Q: The target is a MOFRL domain-containing protein from a Planctomycetaceae bacterium.

Target sequence: MGEQLGYEVVDAGSNNTGEATDVGRGLARDCLRRSQTRGASDRPVCILSGGEPVVRLAPAGERGLGGRNQQLALAALEELSGKGGEPFPQNIVVLSGGTDGEDGPTDAAGGWASAGVAESAQRLGLVPGRFLARNDAYHFLEATGGLLKTGPTHTNVMDLRVALVG

Starting minibinder: SEAARAALEEILKLPKNPEEAKALIKFALGIFVAFVKEGILPKRDFRKEGREVVKAAERKFGGELDDFDVDKLIDEFEKRLN

The two are predicted to dock like this:
Amino acid sequence: MGEQLGYEVVDAGSNNTGEATDVGRGLARDCLRRSQTRGASDRPVCILSGGEPVVRLAPAGERGLGGRNQQLALAALEELSGKGGEPFPQNIVVLSGGTDGEDGPTDAAGGWASAGVAESAQRLGLVPGRFLARNDAYHFLEATGGLLKTGPTHTNVMDLRVALVG
Amino acid sequence: SEAARAALEEILKLPKNPEEAKALIKFALGIFVAFVKEGILPKRDFRKEGREVVKAAERKFGGELDDFDVDKLIDEFEKRLN
Repeated sequence: MGEQLGYEVVDAGSNNTGEATDVGRGLARDCLRRSQTRGASDRPVCILSGGEPVVRLAPAGERGLGGRNQQLALAALEELSGKGGEPFPQNIVVLSGGTDGEDGPTDAAGGWASAGVAESAQRLGLVPGRFLARNDAYHFLEATGGLLKTGPTHTNVMDLRVALVG
Repeated sequence: SEAARAALEEILKLPKNPEEAKALIKFALGIFVAFVKEGILPKRDFRKEGREVVKAAERKFGGELDDFDVDKLIDEFEKRLN
């Protein structure tokens, strides 16, 4: 009886590819739709999605530090932060990471978007779009506490996204 | 801990061999650190949930994980919560 009230798991498959910013925005919009259309008695949702996105790179002299998973997570953060100044939804988390522990040339496996990361960004005056444009998500997520660090694992199964809609 | 269990259950369906399982244990522990930082997983439950990841992997791959120092690995990730 007790564990029947847990999370509903949605397996979105392992062939979810495309440009990292677009994938992040799409996952964020899916989370928002689910949050807005679920009733109070519906179970929370965990979306598991796999696939290796590509990154559209800024010109070489303009690039910062990051990887495809960090770009994806920051794009989700931007999408859910609301253009009208609405706060990031308290019930949504979007996490993306590579299972080898190294996203791009960084020491992070990836990163995540959450209300906490968004609030920290706001306090620090950090604008997600400016970091996305330069592929500089590492520094944004480092400053706001949203870096996923696992250490190197020496084995890559795939890039994974875990999204929660509470 | 329900979110942790849901994520764990699906992630540990992925590995095809013990080396992949070891990588996914580290990945899951990293996720649990994020969940603690976001208030989704209580900090006091971190070690318990970490051991559940290892138990799930052991049920699938058996003794080939015996050389994996689980308690040391969990200790390393738990320090990131301080």

How does the binder sit?

A: Its first helix lies against target Tyr7, Val9 and Leu48. The second runs from target Val157 across a largely hydrophobic sheet to Trp112, with binder Phe27 over Gly97 and Gly98. The fourth reaches target Lys149 and Thr150. All structures and binding effects here are computed, not measured.

Q: The first mutant changes isoleucine 31 to threonine and phenylalanine 77 to isoleucine. The original residues touch target Leu95 and Thr150, respectively. Should I worry about binding?

A: No, predicted binding is about the same, and the starting design remains the baseline. Thr31 still meets Leu95, while Ile77 makes no lasting contact, suggesting that the Thr150 contact is dispensable.

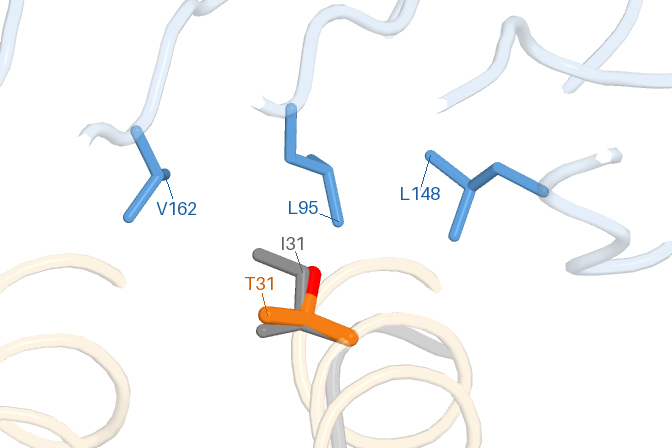
Isoleucine 31 to threonine near target Leu95, Leu148 and Val162, with the old side chain gray, the new orange and target residues blue. These views use one predicted model apiece and draw its polar contacts as dashes; the text counts only contacts that most of the models share.

Q: Take alanine 7 to glutamine with alanine 23 to tyrosine. Ala7 grazes target Cys46 and Val162, and Ala23 rests on Thr153 and Thr155. Does binding rise, fall or hold?

A: It is predicted to fall sharply. Gln7 packs more fully and Tyr23 hydrogen-bonds to the target's Thr153 backbone, but binder Lys26 loses its bond to the Pro152 backbone. The added bulk may shift the helices.

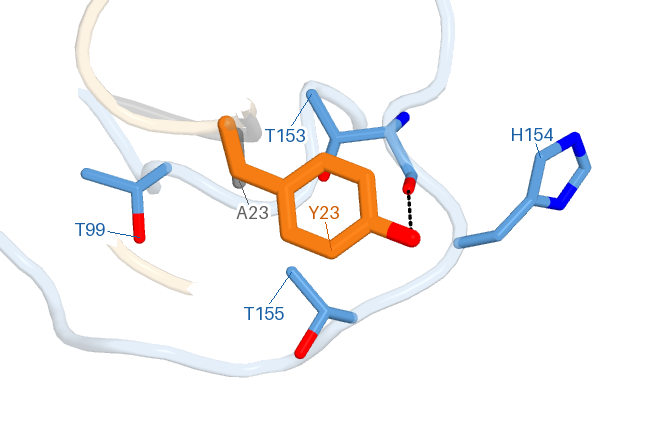
Alanine 23 to tyrosine near target Thr153, His154 and Thr155.

Q: Does glutamate 9 to arginine with isoleucine 31 to valine damage the interface? Glu9 has no stable contact, and Ile31 meets target Leu95.

A: No, predicted binding improves, making this the baseline. Arg9, in the first helix, hydrogen-bonds to target Tyr7, and the smaller Val31 keeps its hydrophobic contact with Leu95. Either could be responsible.

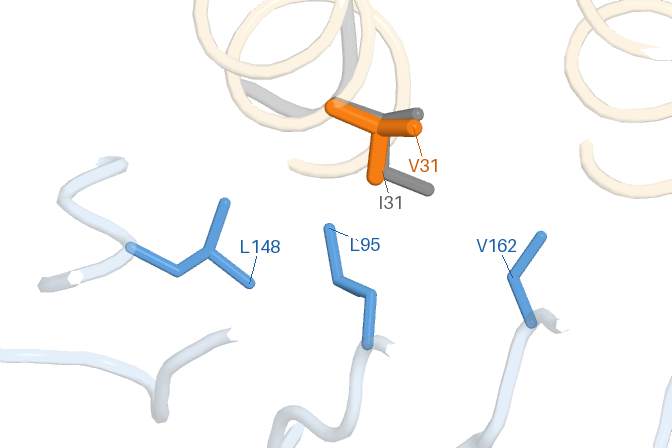
Isoleucine 31 to valine near target Leu95, Leu148 and Val162.

Q: Glu20 lies against target Val157, while Lys26 bonds to the Pro152 backbone and touches Thr153. Might glutamate 20 to isoleucine with lysine 26 to leucine wreck binding?

A: Yes, binding is predicted to worsen greatly. Ile20 only brushes target Thr155, and binder Leu24 loses Val157. Leu26 keeps Thr153 but has no amine to offer a backbone carbonyl, which may loosen this end of the second helix.

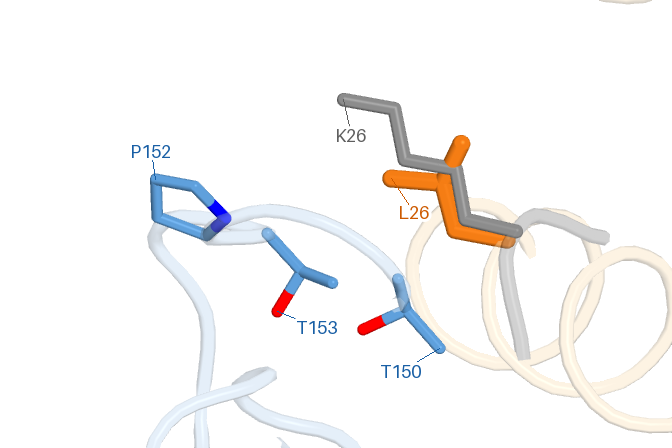
Lysine 26 to leucine near target Thr150, Pro152 and Thr153.

Q: Ala34 faces target Trp112, and Ile40, in a loop, touches Val93 and Leu164. Say whether alanine 34 to tyrosine with isoleucine 40 to tyrosine raises, lowers or preserves binding.

A: It lowers predicted binding substantially. Tyr34 still meets Trp112, but Tyr40 loses Leu164 and binder Glu38 no longer bonds to Trp112. The rings probably crowd this corner.

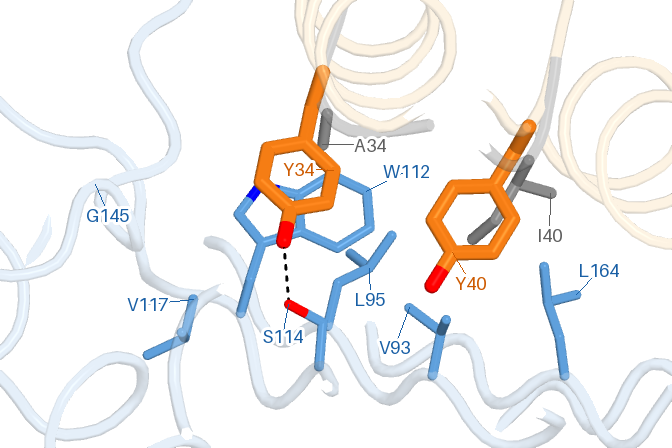
Alanine 34 and isoleucine 40 to tyrosine near target Val93, Trp112 and Leu164.

Q: Can you tell me whether alanine 3 to proline with glutamate 20 to arginine harms the interface? The old residues touch target Pro44 and Val157, respectively.

A: Yes, predicted binding suffers badly. Pro3 meets target Tyr7 instead, which binder Ala6 and Arg9 both lose, and Arg20 just grazes Asn156. Proline may alter the start of the helix, though the charge reversal could matter as much.

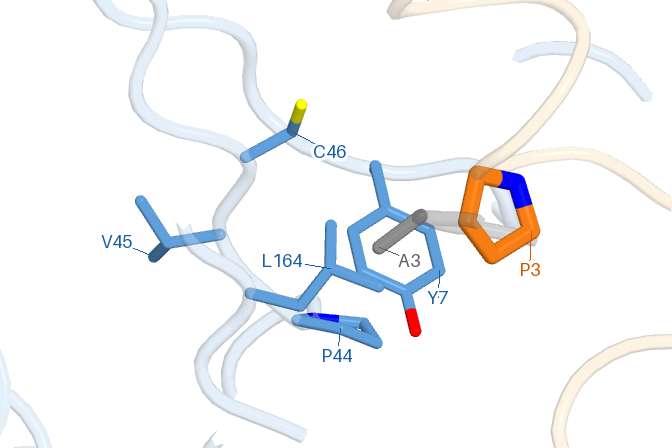
Alanine 3 to proline near target Tyr7, Pro44 and Cys46.

Q: Should alanine 34 to tryptophan with arginine 80 to leucine worry me? Ala34 sits on target Trp112, while Arg80 bonds to the Lys149 backbone and touches Thr150.

A: Yes, a large loss of binding is predicted. Trp34 adds target Leu148, but Leu80 loses its hold, and binder Arg9 and Lys26 lose their hydrogen bonds. As with tyrosine, a ring at 34 may push the binder out of place.

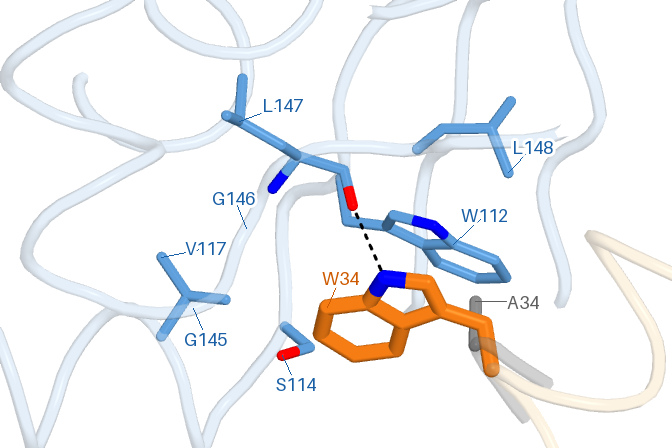
Alanine 34 to tryptophan near target Trp112, Gly145 and Leu148.

Q: Arg9 bonds to target Tyr7, and Arg80 to the Lys149 backbone. Which way does arginine 9 to asparagine with arginine 80 to glutamate move binding?

A: Neither way, by prediction, so the baseline stays. Asn9 has no regular partner and Glu80 only skims Lys149, so neither hydrogen bond appears essential.

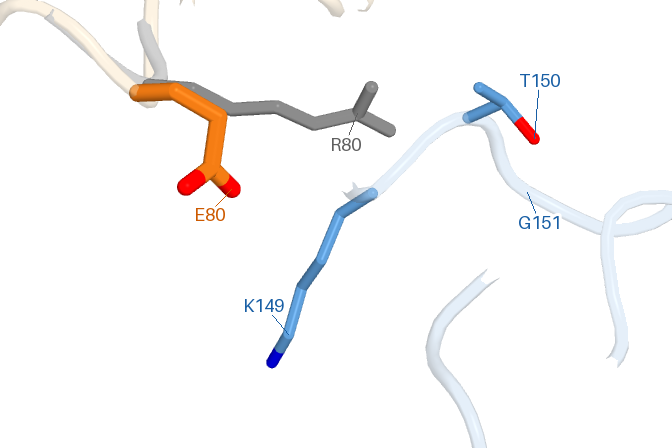
Arginine 80 to glutamate near target Lys149, Thr150 and Gly151.

Q: Is glutamate 20 to tryptophan with glutamate 38 to aspartate damaging? Glu20 touches target Val157, and Glu38 bonds to Trp112, Ser114 and the Gly116 backbone.

A: Yes, modelled binding is far weaker. Trp20 moves to target Met158, and binder Leu24 again loses Val157. Asp38 still touches Trp112 but bonds only to Ser114, probably because it is too short to reach the others.

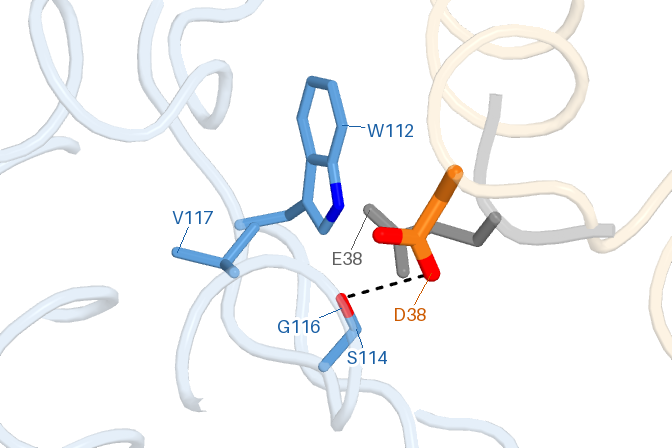
Glutamate 38 to aspartate near target Trp112, Ser114 and Gly116.

Q: Ala3 touches target Pro44, and Arg80 holds the Lys149 backbone and Thr150. Could alanine 3 to valine with arginine 80 to glutamine ruin binding?

A: No, it is predicted to enhance it, and this becomes the baseline. Val3 nestles among target Tyr7, Pro44, Val45 and Cys46, while Gln80 keeps the backbone bond. A better-filled hydrophobic nook is a plausible reason, though glutamine may contribute.

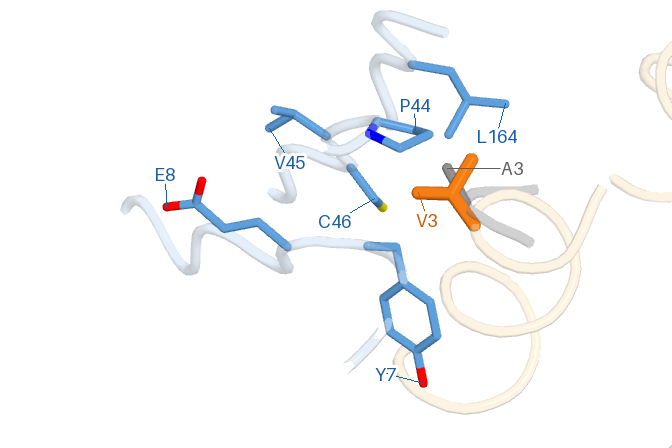
Alanine 3 to valine near target Tyr7, Pro44, Val45 and Cys46.

Q: Ile11 rests on target Val162, and Glu38 bonds to Trp112, Ser114 and Gly116. Does isoleucine 11 to histidine with glutamate 38 to serine raise, lower or preserve binding?

A: It lowers it greatly in the prediction. His11 shifts to target Leu48 and Leu160, Ser38 bonds only to Trp112, and binder Val3 loses Val45 and Cys46. A polar ring on a hydrophobic patch and a shortened reach could both cost something.

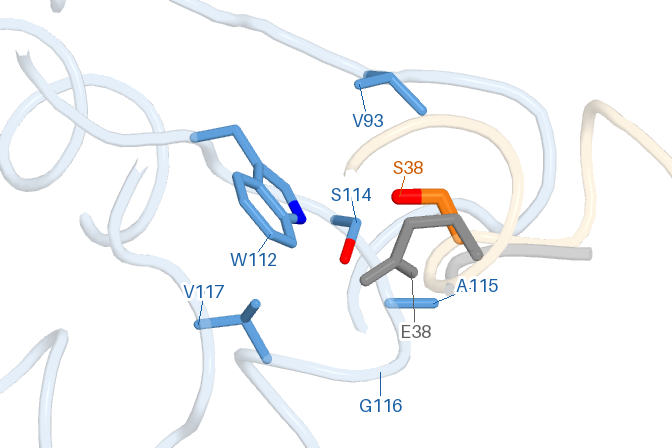
Glutamate 38 to serine near target Trp112, Ser114 and Gly116.

Q: Would valine 3 to alanine with phenylalanine 35 to leucine hurt the interface? Val3 contacts target Tyr7, Pro44, Val45 and Cys46, and Phe35 covers Leu164.

A: Yes, predicted binding drops. Ala3 retains only Tyr7, and Leu35 hardly reaches Leu164. Both smaller side chains likely leave hydrophobic surface uncovered.

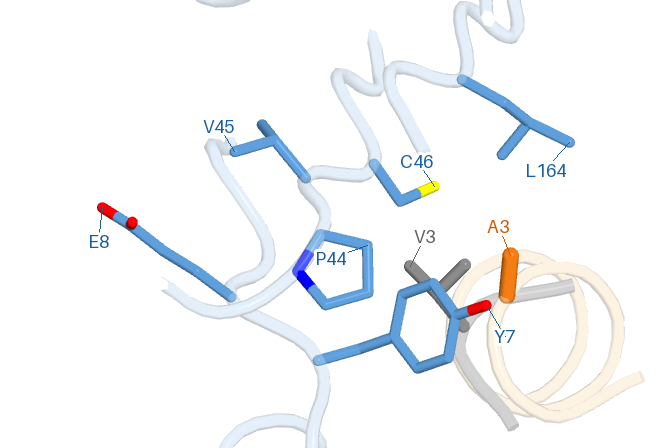
Valine 3 to alanine near target Tyr7, Pro44, Val45 and Cys46.

Q: Arg9 bonds to target Tyr7, and Glu19 brushes Thr155. Should I be concerned about arginine 9 to valine with glutamate 19 to alanine?

A: Yes, binding is predicted to worsen. Val9 makes no lasting contact, and Ala19 still brushes Thr155. Asparagine lost the same bond without evident harm, so that alone is a poor explanation. Valine's weak preference for helices may play a part.

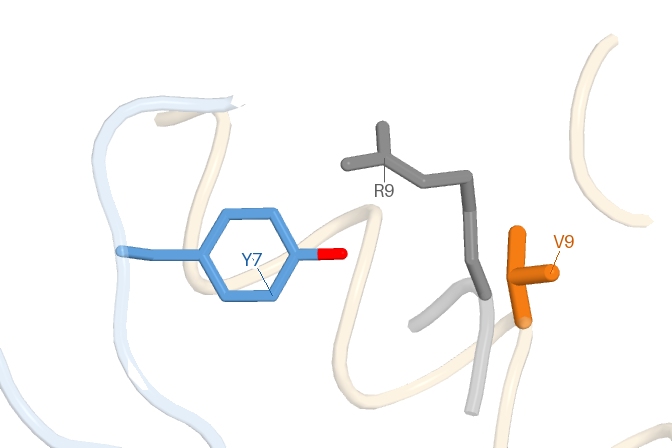
Arginine 9 to valine near target Tyr7.

Q: Ala7 lightly touches target Cys46, Val162 and Leu164, and Glu20 meets Val157. What does alanine 7 to phenylalanine with glutamate 20 to phenylalanine do to binding?

A: It lowers predicted binding steeply. Phe7 presses on target Val162 and Phe20 on Thr99 and Met158, but binder Val3 loses Pro44, Val45 and Cys46. The ring at 7 may wedge the first helix away.

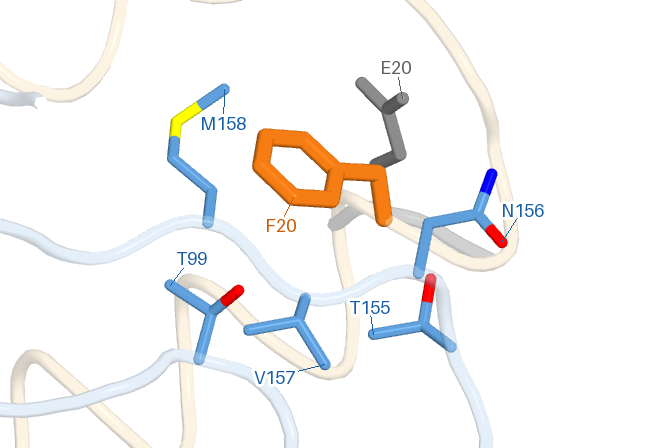
Glutamate 20 to phenylalanine near target Thr99, Val157 and Met158.

Q: Does alanine 6 to valine with arginine 44 to glutamate damage the interface? Ala6 touches target Tyr7, and Arg44, in the third helix, has no stable contact.

A: No, binding is expected to hold, and the baseline is unchanged. Val6 keeps Tyr7, although binder Arg9 loses its bond there. Glu44 stays clear of the target, which may be why the charge reversal is tolerated.

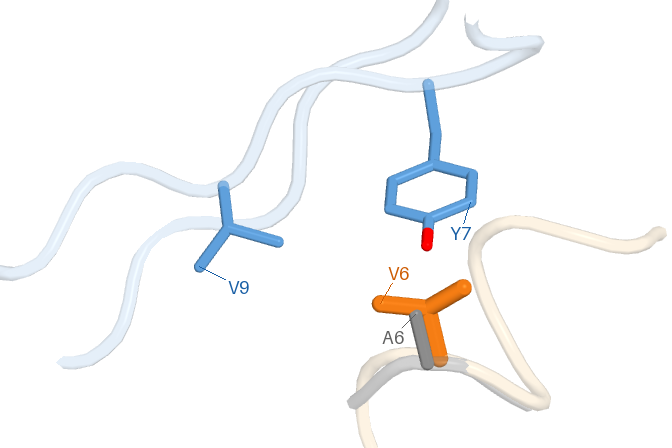
Alanine 6 to valine near target Tyr7 and Val9.

Q: Which design comes out best?

A: The one carrying glutamate 9 to arginine, isoleucine 31 to valine, alanine 3 to valine and arginine 80 to glutamine. It is predicted to bind far better than the start, with a confidently modelled interface.

Final sequence: SEVARAALREILKLPKNPEEAKALIKFALGVFVAFVKEGILPKRDFRKEGREVVKAAERKFGGELDDFDVDKLIDEFEKQLN

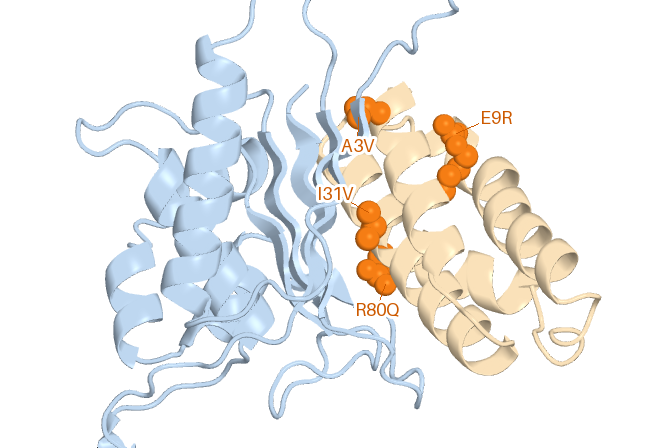
The final complex, with the target pale blue, the binder pale orange and side chains that differ from the start as orange spheres.

Q: What does this target want from a binder?

A: The predictions favor closely fitted hydrophobic side chains: binder Val3 beside target Pro44 and Cys46, Ile11 on Val162, Val31 on Leu95, and Phe35 and Ile40 on Leu164. Binder Phe27 lies over target Gly97 and Gly98, though no mutation tests it.

Around these, they favor long polar side chains: binder Glu38 reaching target Trp112, Ser114 and Gly116, Lys26 at the Pro152 backbone, and Glu20 by Val157. Binder positions 6, 9, 44, 77 and 80 tolerate some change.

Mutations always come in pairs here, so individual effects are inferred. Still, the predictions argue against bulk at binder positions 7, 23 and 34, shortening Glu38, and replacing Glu20 with a hydrophobic or positive residue.